Q: The target is a Yqey-like protein from Actinomycetes.

Target sequence: MRESLRDDLRVALRSRDRVAITALRSALAAIDNAEAIPLDGPVAGSEHVAGAAVGLGSAEAERRLLTEEDLRSILEQEIRERRVAAAEYERHGRDDRAQRLRAEADILSQHLSPPR

Starting minibinder: GKPLKEYTIPELKTAIAEKKATLKILQDAGDPAYAVTIEILKSQIMKHEPQLEISQLAYAANQ

Co-folded model of the target and the binder:
């Protein structure tokens, strides 16, 4: 999943597709944030905690792998947030903002539903 | 934390301002150790700003 998001981001950057860039960067950032959350380890962070999120002395703890279930859950949340916000924009007559958010959600949804 | 929808307009403004200030400090530092944190902050701002706008639209509609 993570590699497919990165591949699509690279394509979106080359084609200057701002909707896709926004969606894919935000999804990758959400995954990175989840990896950076400490597992409540015995020594959270080293001396330079401000610079290293969970810092395994060299900030290596931020690379903690997530399960495929974790990745799907993160992506589902990103999709849900956008669809909710889009509905709110529609209620206030901002169909332009709503359409953009729905397009972002659709891009992310393609990474959730593996083709069979 | 509480869902972003439950934040008041002043709370959203404060959160966005704090994240933007932190982002600027980290970007100005130019230290590659902050690269992941910078992207996370950008993503959080990009989520908070639509919620602030939606809350402001809803508030204005009720005036």
């Amino acid at each position: 999943m993570r590699e497919s998001l990165r591949d699509d981001l690279r394509v979106a950057l080359r084609s200057r597709d701002r909707v896709a860039i926004t969606a894919l960067r935000s999804a990758l950032a959400a995954i990175d944030n989840a990896e950076a959350i400490p597992l409540d380890g015995p020594v959270a962070g080293s001396e330079h905690v401000a610079g290293a999120a969970v810092g395994l002395g060299s900030a290596e703890a931020e690379r903690r792998l997530l399960t495929e279930e974790d990745l799907r859950s993160i992506l589902e949340q990103e999709i849900r947030e956008r669809r909710v916000a889009a509905a709110e924009y529609e209620r206030h007559g901002r169909d332009d903002r709503a359409q953009r958010l729905r397009a972002e959600a659709d891009i992310l949804s393609q990474h959730l539903s593996p083709p069979r | 934390g509480k869902p972003l929808k439950e934040y008041t307009i002043p709370e959203l403004k404060t959160a966005i301002a704090e994240k933007k200030a932190t982002l600027k400090i980290l970007q100005d530092a130019g230290d590659p150790a902050y690269a992941v944190t910078i992207e996370i902050l950008k993503s959080q701002i990009m989520k908070h700003e639509p919620q602030l706008e939606i809350s402001q639209l809803a508030y204005a509609a009720n005036q």

All structures and binding outcomes here are computer predictions, not measurements.

In the first step, how do the binder swaps Y7M, T37R and P50I alter the interaction?

A: The predicted interaction is greatly enhanced, and this variant becomes the parent sequence, the best so far and the base for further swaps. Binder positions 7, in a loop, and 37, in helix 2, make no lasting target contact before or after. Position 50, also in helix 2, rests against target Y89 as either proline or isoleucine. The binder shifts, bringing its V36 and I40 against target D32. Proline strains a helix, so isoleucine may steady the binding surface, though no swap can take sole credit.

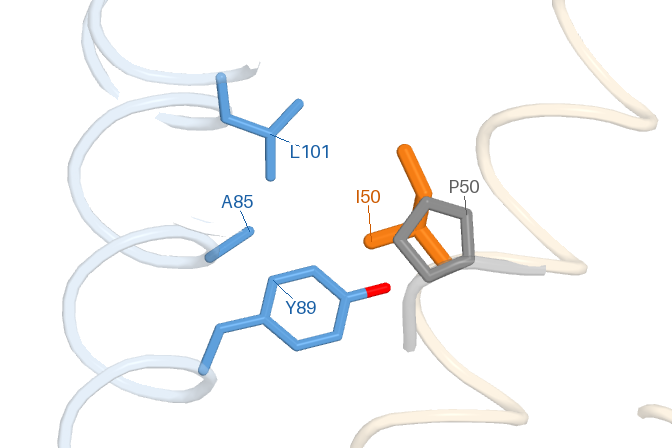
P50I near target A85, Y89 and L101, with the old side chain gray, the new one orange and target residues blue. Each close-up shows one of several predicted models, with close polar atoms joined by dashes; only those that persist from model to model count as bonds in the text.

Q: Does binding survive L26V, I40M and E53D intact?

A: No, it is predicted to weaken, so the parent sequence stays. In helix 2, binder E53 forms salt bridges with target R94 and R97. The shorter aspartate keeps R97, along with the hydrogen bond and packing against target Y89, but loses R94, which suggests that reach matters. Binder M40 still meets target A29 and N33 but gives up D32, while position 26, in helix 1, stays off the interface. The binder moves, and its I50 picks up target L101, evidently too little to compensate.

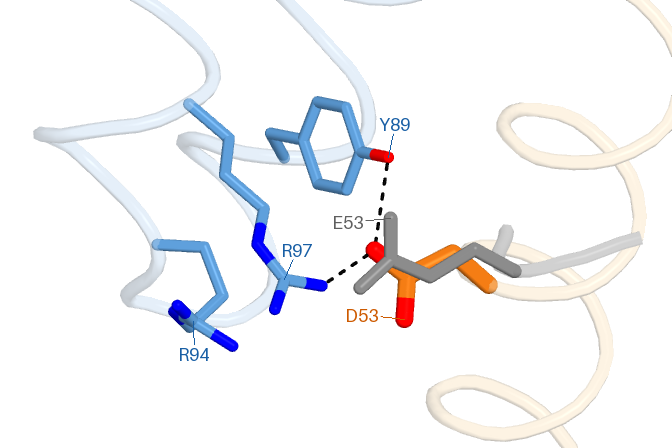
E53D beside target Y89, R94 and R97.

Q: With T22S and E53Q, does the binder become less sticky toward the target?

A: Yes, far less sticky in the prediction, with no reliable bound arrangement. The binder's T22, in helix 1, has no stable target contact in the parent sequence, so suspicion falls on E53Q. Glutamine is about as long as glutamate but lacks the negative charge that pairs with target R94 and R97.

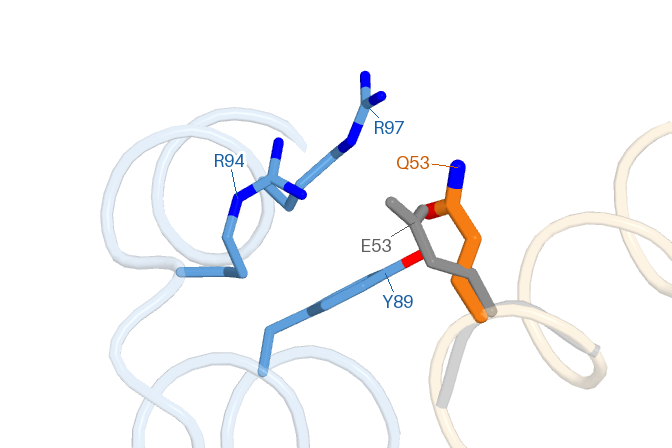
E53Q overlaid on the parent sequence's pose, with target Y89, R94 and R97.

Q: Should I worry about what V36T and S43D do to binding?

A: No, they are expected to enhance it, and both are carried into the new parent sequence. In helix 2, binder S43 only grazes target S26 and A29, whereas aspartate sits against both and hydrogen-bonds to S26. Binder position 36 touches target D32 either way, and threonine's hydroxyl may suit that polar neighbor. There are apparent costs: binder D43 lies near the like-charged target E78, and binder K47 loses its salt bridge to target E81. The closer fit at 43 plausibly outweighs them, though the swaps arrive together.

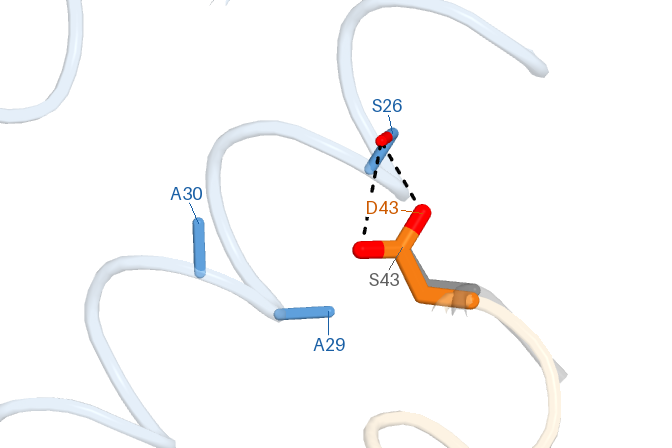
S43D with target S26, A29 and A30.

Q: Would P10E and Y34F disrupt binding?

A: No, modelled binding looks about the same, and the parent sequence is kept. Binder position 10 is in helix 1 and position 34 in helix 2. Neither engages the target consistently before or after, which probably explains why adding a charge and removing a hydroxyl matter so little.

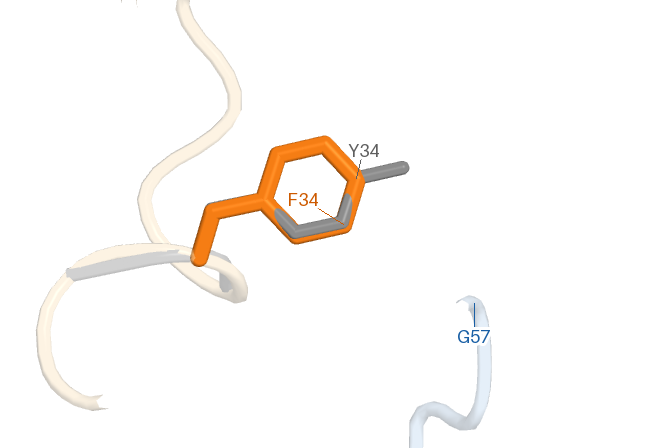
Y34F with target G57, the old binder superimposed on the new pose.

Q: Judge the variant with E53Q and I54F: does binding drop?

A: Yes, predicted binding drops steeply, and the binder has no convincing placement. Position 53 again loses the charge that attracts target R94 and R97. In the parent sequence, I54 on helix 2 nestles against target A85, E88 and Y89, where a rigid phenyl ring may not fit. E53Q is already under suspicion, so this step says little about I54F alone.

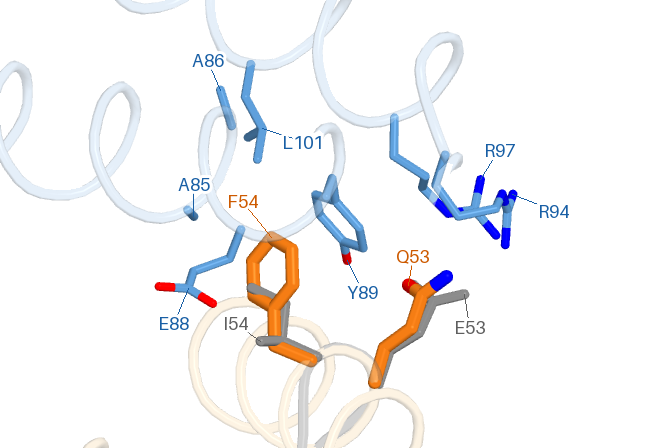
E53Q and I54F overlaid on the parent sequence's pose, with target residues including A85, E88, Y89, R94 and R97.

Q: How do D43A and Y59E alter the interaction?

A: The computed interaction is greatly diminished. Alanine cannot make the side-chain hydrogen bond that binder D43 forms with target S26. The binder repositions, leaving A43 on a different patch, target A85, E88 and Y89. Binder position 59, late in helix 2, has no persistent contact in either form. That suggests D43 helps hold the helix in register, though an indirect effect of Y59E remains possible.

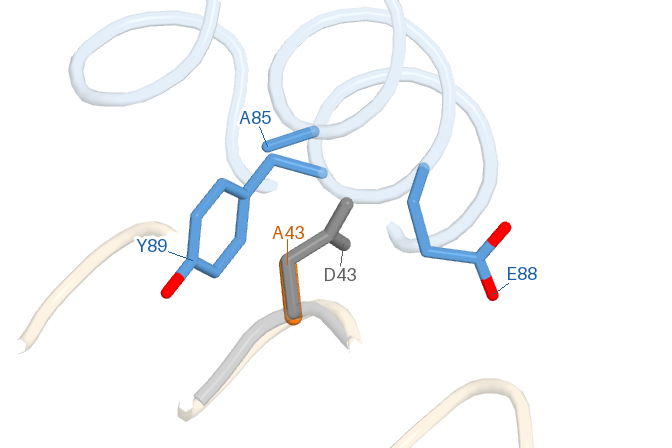
D43A with target A85, E88 and Y89, the old binder superimposed on the new pose.

Q: Does binding come through I40R, Q44S and M46H intact?

A: No, it weakens in the prediction. All three sit in helix 2. Binder R40 keeps contact with target D32 and N33 and adds a hydrogen bond to N33, but S44 loses glutamine's faint touch on N33, and H46 only skims target T22, where methionine packs. The binder also shifts, taking its D43 away from target E78. The lost packing may cost more than the new bond and eased repulsion return.

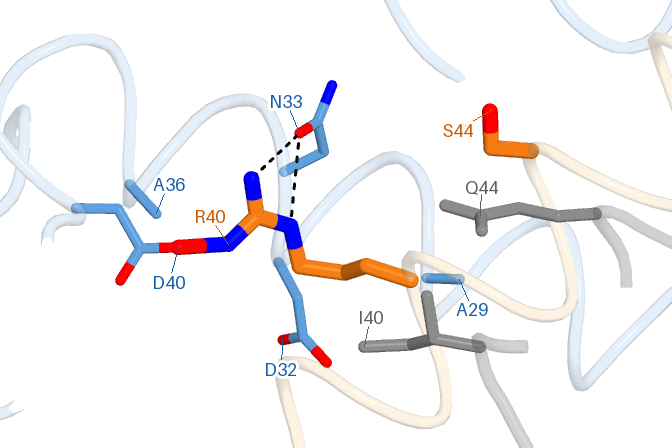
I40R and Q44S with target residues including A29, D32 and N33.

Q: Is the binder any less sticky with I54F and L57F?

A: Yes, it is predicted to be much less sticky, and no dependable complex emerges. In the parent sequence, I54 fits against target A85, E88 and Y89, while L57, a helical turn along, lies on target Y89 and H92. Both swaps preserve hydrophobic character, so the likely problem is the size and shape of the rings.

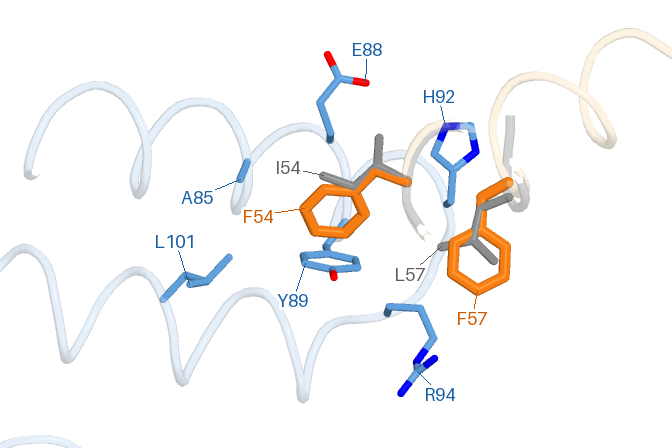
I54F and L57F overlaid on the parent sequence's pose, with target residues including A85, E88, Y89 and H92.

Q: Are I40M, I50W and E53Y any cause for concern?

A: Yes, binding is predicted to worsen sharply, leaving the new contacts uncertain. Binder I50 and E53 both lean on target Y89, and large aromatics could crowd it. Tyrosine also removes the charge facing target R94 and R97. I40M alters the side chain against target D32 and N33, but its share cannot be separated.

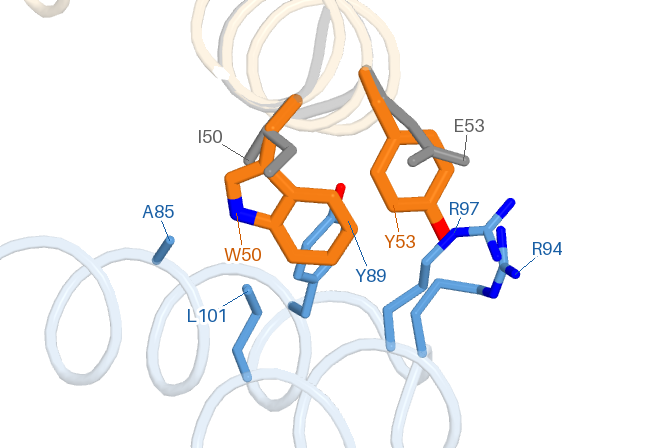
E53Y and I50W overlaid on the parent sequence's pose, with target A85, Y89, R94, R97 and L101.

Q: Would E18G, D43S and A58S disrupt binding?

A: Yes, modelled binding is weaker. Binder S43 keeps the hydrogen bond to target S26 but loses aspartate's packing on S26 and A29. Meanwhile binder S58 turns a glancing contact with target H92 into a hydrogen bond, and binder K47 regains target E81, so the contacts alone don't settle the result. The looser fit at 43 may matter, and glycine at 18, although off the interface, may destabilize helix 1.

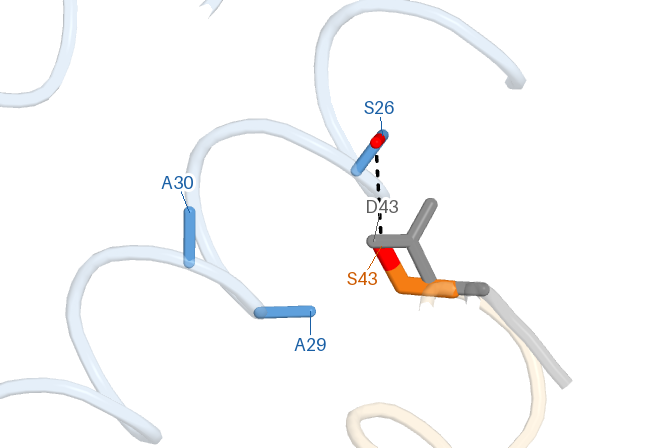
D43S with target S26, A29 and A30.

Q: Judge I40N, I50V and E53D together: does binding fall?

A: Yes, computed binding falls a long way. Binder N40 merely brushes target A29, D32 and N33, whereas isoleucine sits firmly on the latter two. Binder V50 still meets target Y89. Binder D53 again holds target Y89 and R97 but misses R94. Loosening both ends of the interface at once may explain the size of the loss.

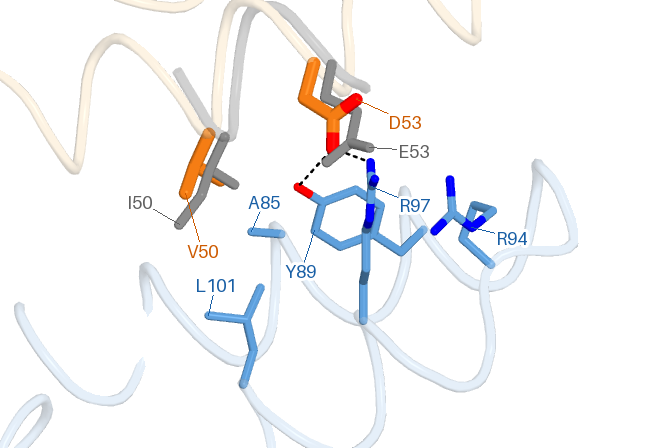
E53D and I50V with target A85, Y89, R94, R97 and L101.

Q: What do I40K and K47T do to the interaction?

A: The predicted interaction is severely diminished, with no trustworthy bound structure. Threonine cannot keep the salt bridge from binder K47, midway along helix 2, to target E78. Lysine at 40 could in principle pair with target D32, but it replaces a compact, branched side chain resting on D32 and N33. Either change could be responsible.

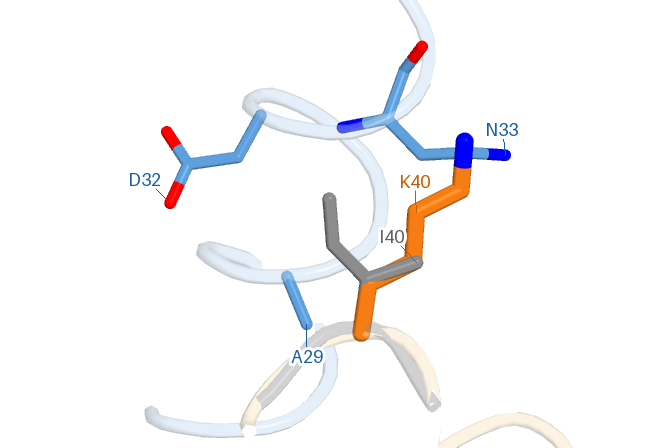
I40K overlaid on the parent sequence's pose, with target A29, D32 and N33.

Q: Does binding survive I40Y, E53F and L57T?

A: No, it is expected to weaken greatly, and the binder's position is unresolved. Phenylalanine at 53 offers neither a hydrogen bond to target Y89 nor a charge for R94 and R97. Threonine at 57 probably covers less of target Y89 and H92 than leucine does, while tyrosine at 40 adds bulk by target D32 and N33.

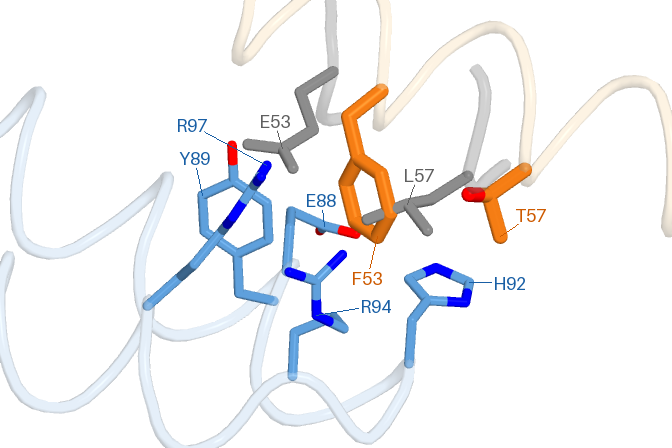
E53F and L57T with target E88, Y89, H92, R94 and R97.

Q: With D43W, M46S and L57Q, does the binder lose stickiness?

A: Yes, a great deal by prediction, and it finds no clear way to dock. Tryptophan may be too large for the spot binder D43 fills at target S26 and A29. Serine lacks methionine's reach toward target T22, and glutamine puts a polar group where leucine meets target Y89 and H92. All three could contribute.

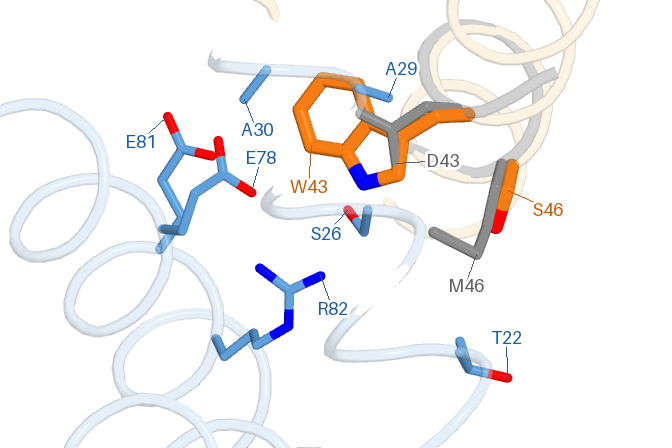
D43W and M46S overlaid on the parent sequence's pose, with target residues including T22, S26, A29 and E78.

Q: Should I worry about T36V, E39Q and D43L?

A: Yes, binding is predicted to worsen. Binder position 36 stays on target D32, and position 39, also in helix 2, still only grazes target R25 and A29. Binder L43 lies against target S26, A29 and A30, and binder K47 recovers target E81, but the hydrogen bond to S26 is gone. Taken with the serine variants, this suggests position 43 does best with packing and hydrogen bonding together.

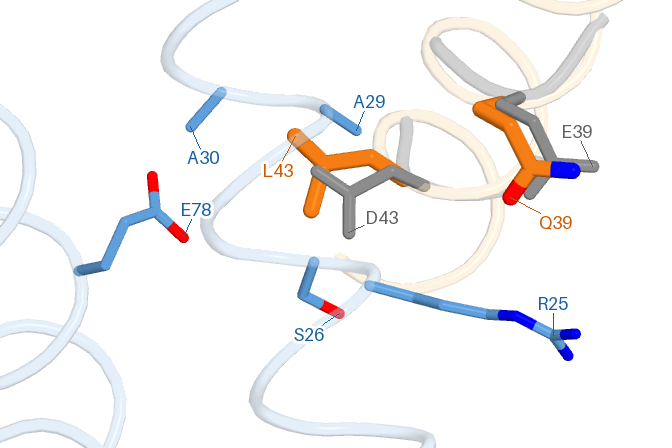
D43L and E39Q with target R25, S26, A29, A30 and E78.

Q: Would E39Y and I54F disrupt binding?

A: Yes, modelled binding is badly disrupted, with no credible complex to inspect. Binder E39 has only marginal contact with target R25 and A29, whereas I54 is seated on target A85, E88 and Y89. Every step containing I54F fares this poorly, which points to the ring fitting badly, although it never appears alone.

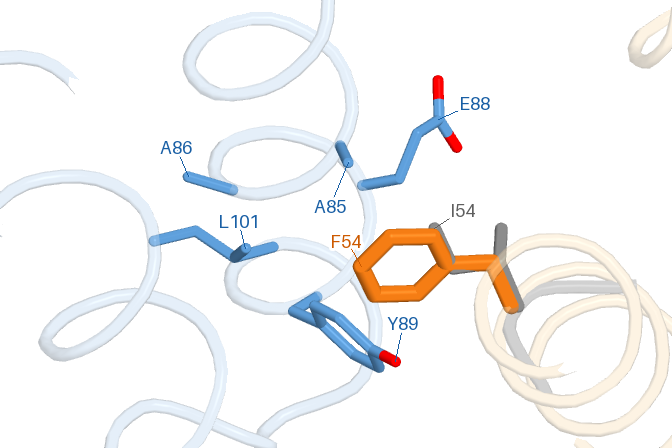
I54F overlaid on the parent sequence's pose, with target A85, A86, E88, Y89 and L101.

Q: Judge the binder with T22E and S55T: does binding drop?

A: No, predicted binding holds roughly steady, and neither swap is kept. Binder positions 22, in helix 1, and 55, in helix 2, form no sustained target contact with either side chain, which likely explains their tolerance.

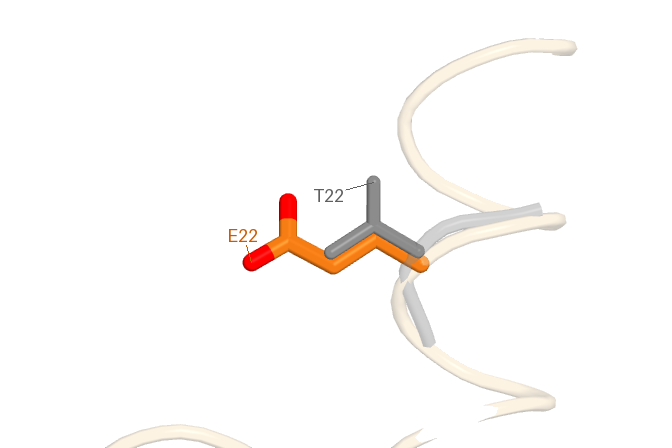
The binder's T22E, with no target residue close enough to draw.

Q: Which design is best overall?

A: The parent sequence carrying Y7M, V36T, T37R, S43D and P50I. It is predicted to bind far better than the start, with a confidently modelled interface.

Final sequence: GKPLKEMTIPELKTAIAEKKATLKILQDAGDPAYATRIEILKDQIMKHEIQLEISQLAYAANQ

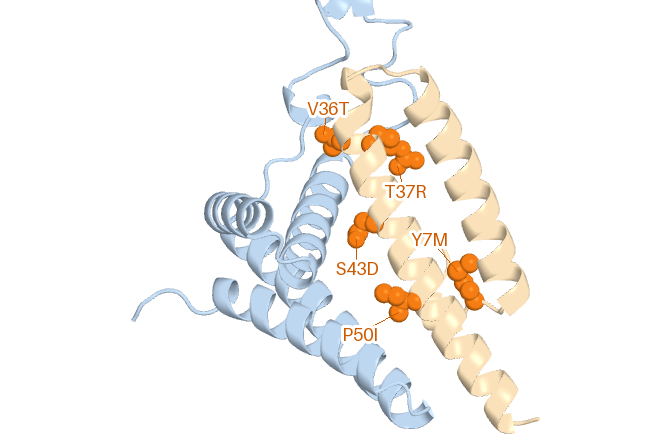
The final complex, with the target pale blue, the binder pale orange and side chains that differ from the start as orange spheres.

Q: What does this target want from a binder?

A: The predictions favor one closely fitted face of helix 2, though each preference is inferred from grouped swaps. Around target Y89, they favor aliphatic side chains at binder I50, I54 and L57, plus E53, which hydrogen-bonds to Y89 and has the length and charge to pair with target R94 and R97.

In the middle, they favor binder D43 packing and hydrogen-bonding at target S26, M46 reaching target T22, and a positive K47 facing target E78. At the other end, compact, branched T36 and I40 meet target D32, with I40 also covering N33.

They disfavor proline at binder position 50, aromatic bulk around target Y89, a shorter or uncharged residue at 53, and loss of either packing or hydrogen bonding at 43.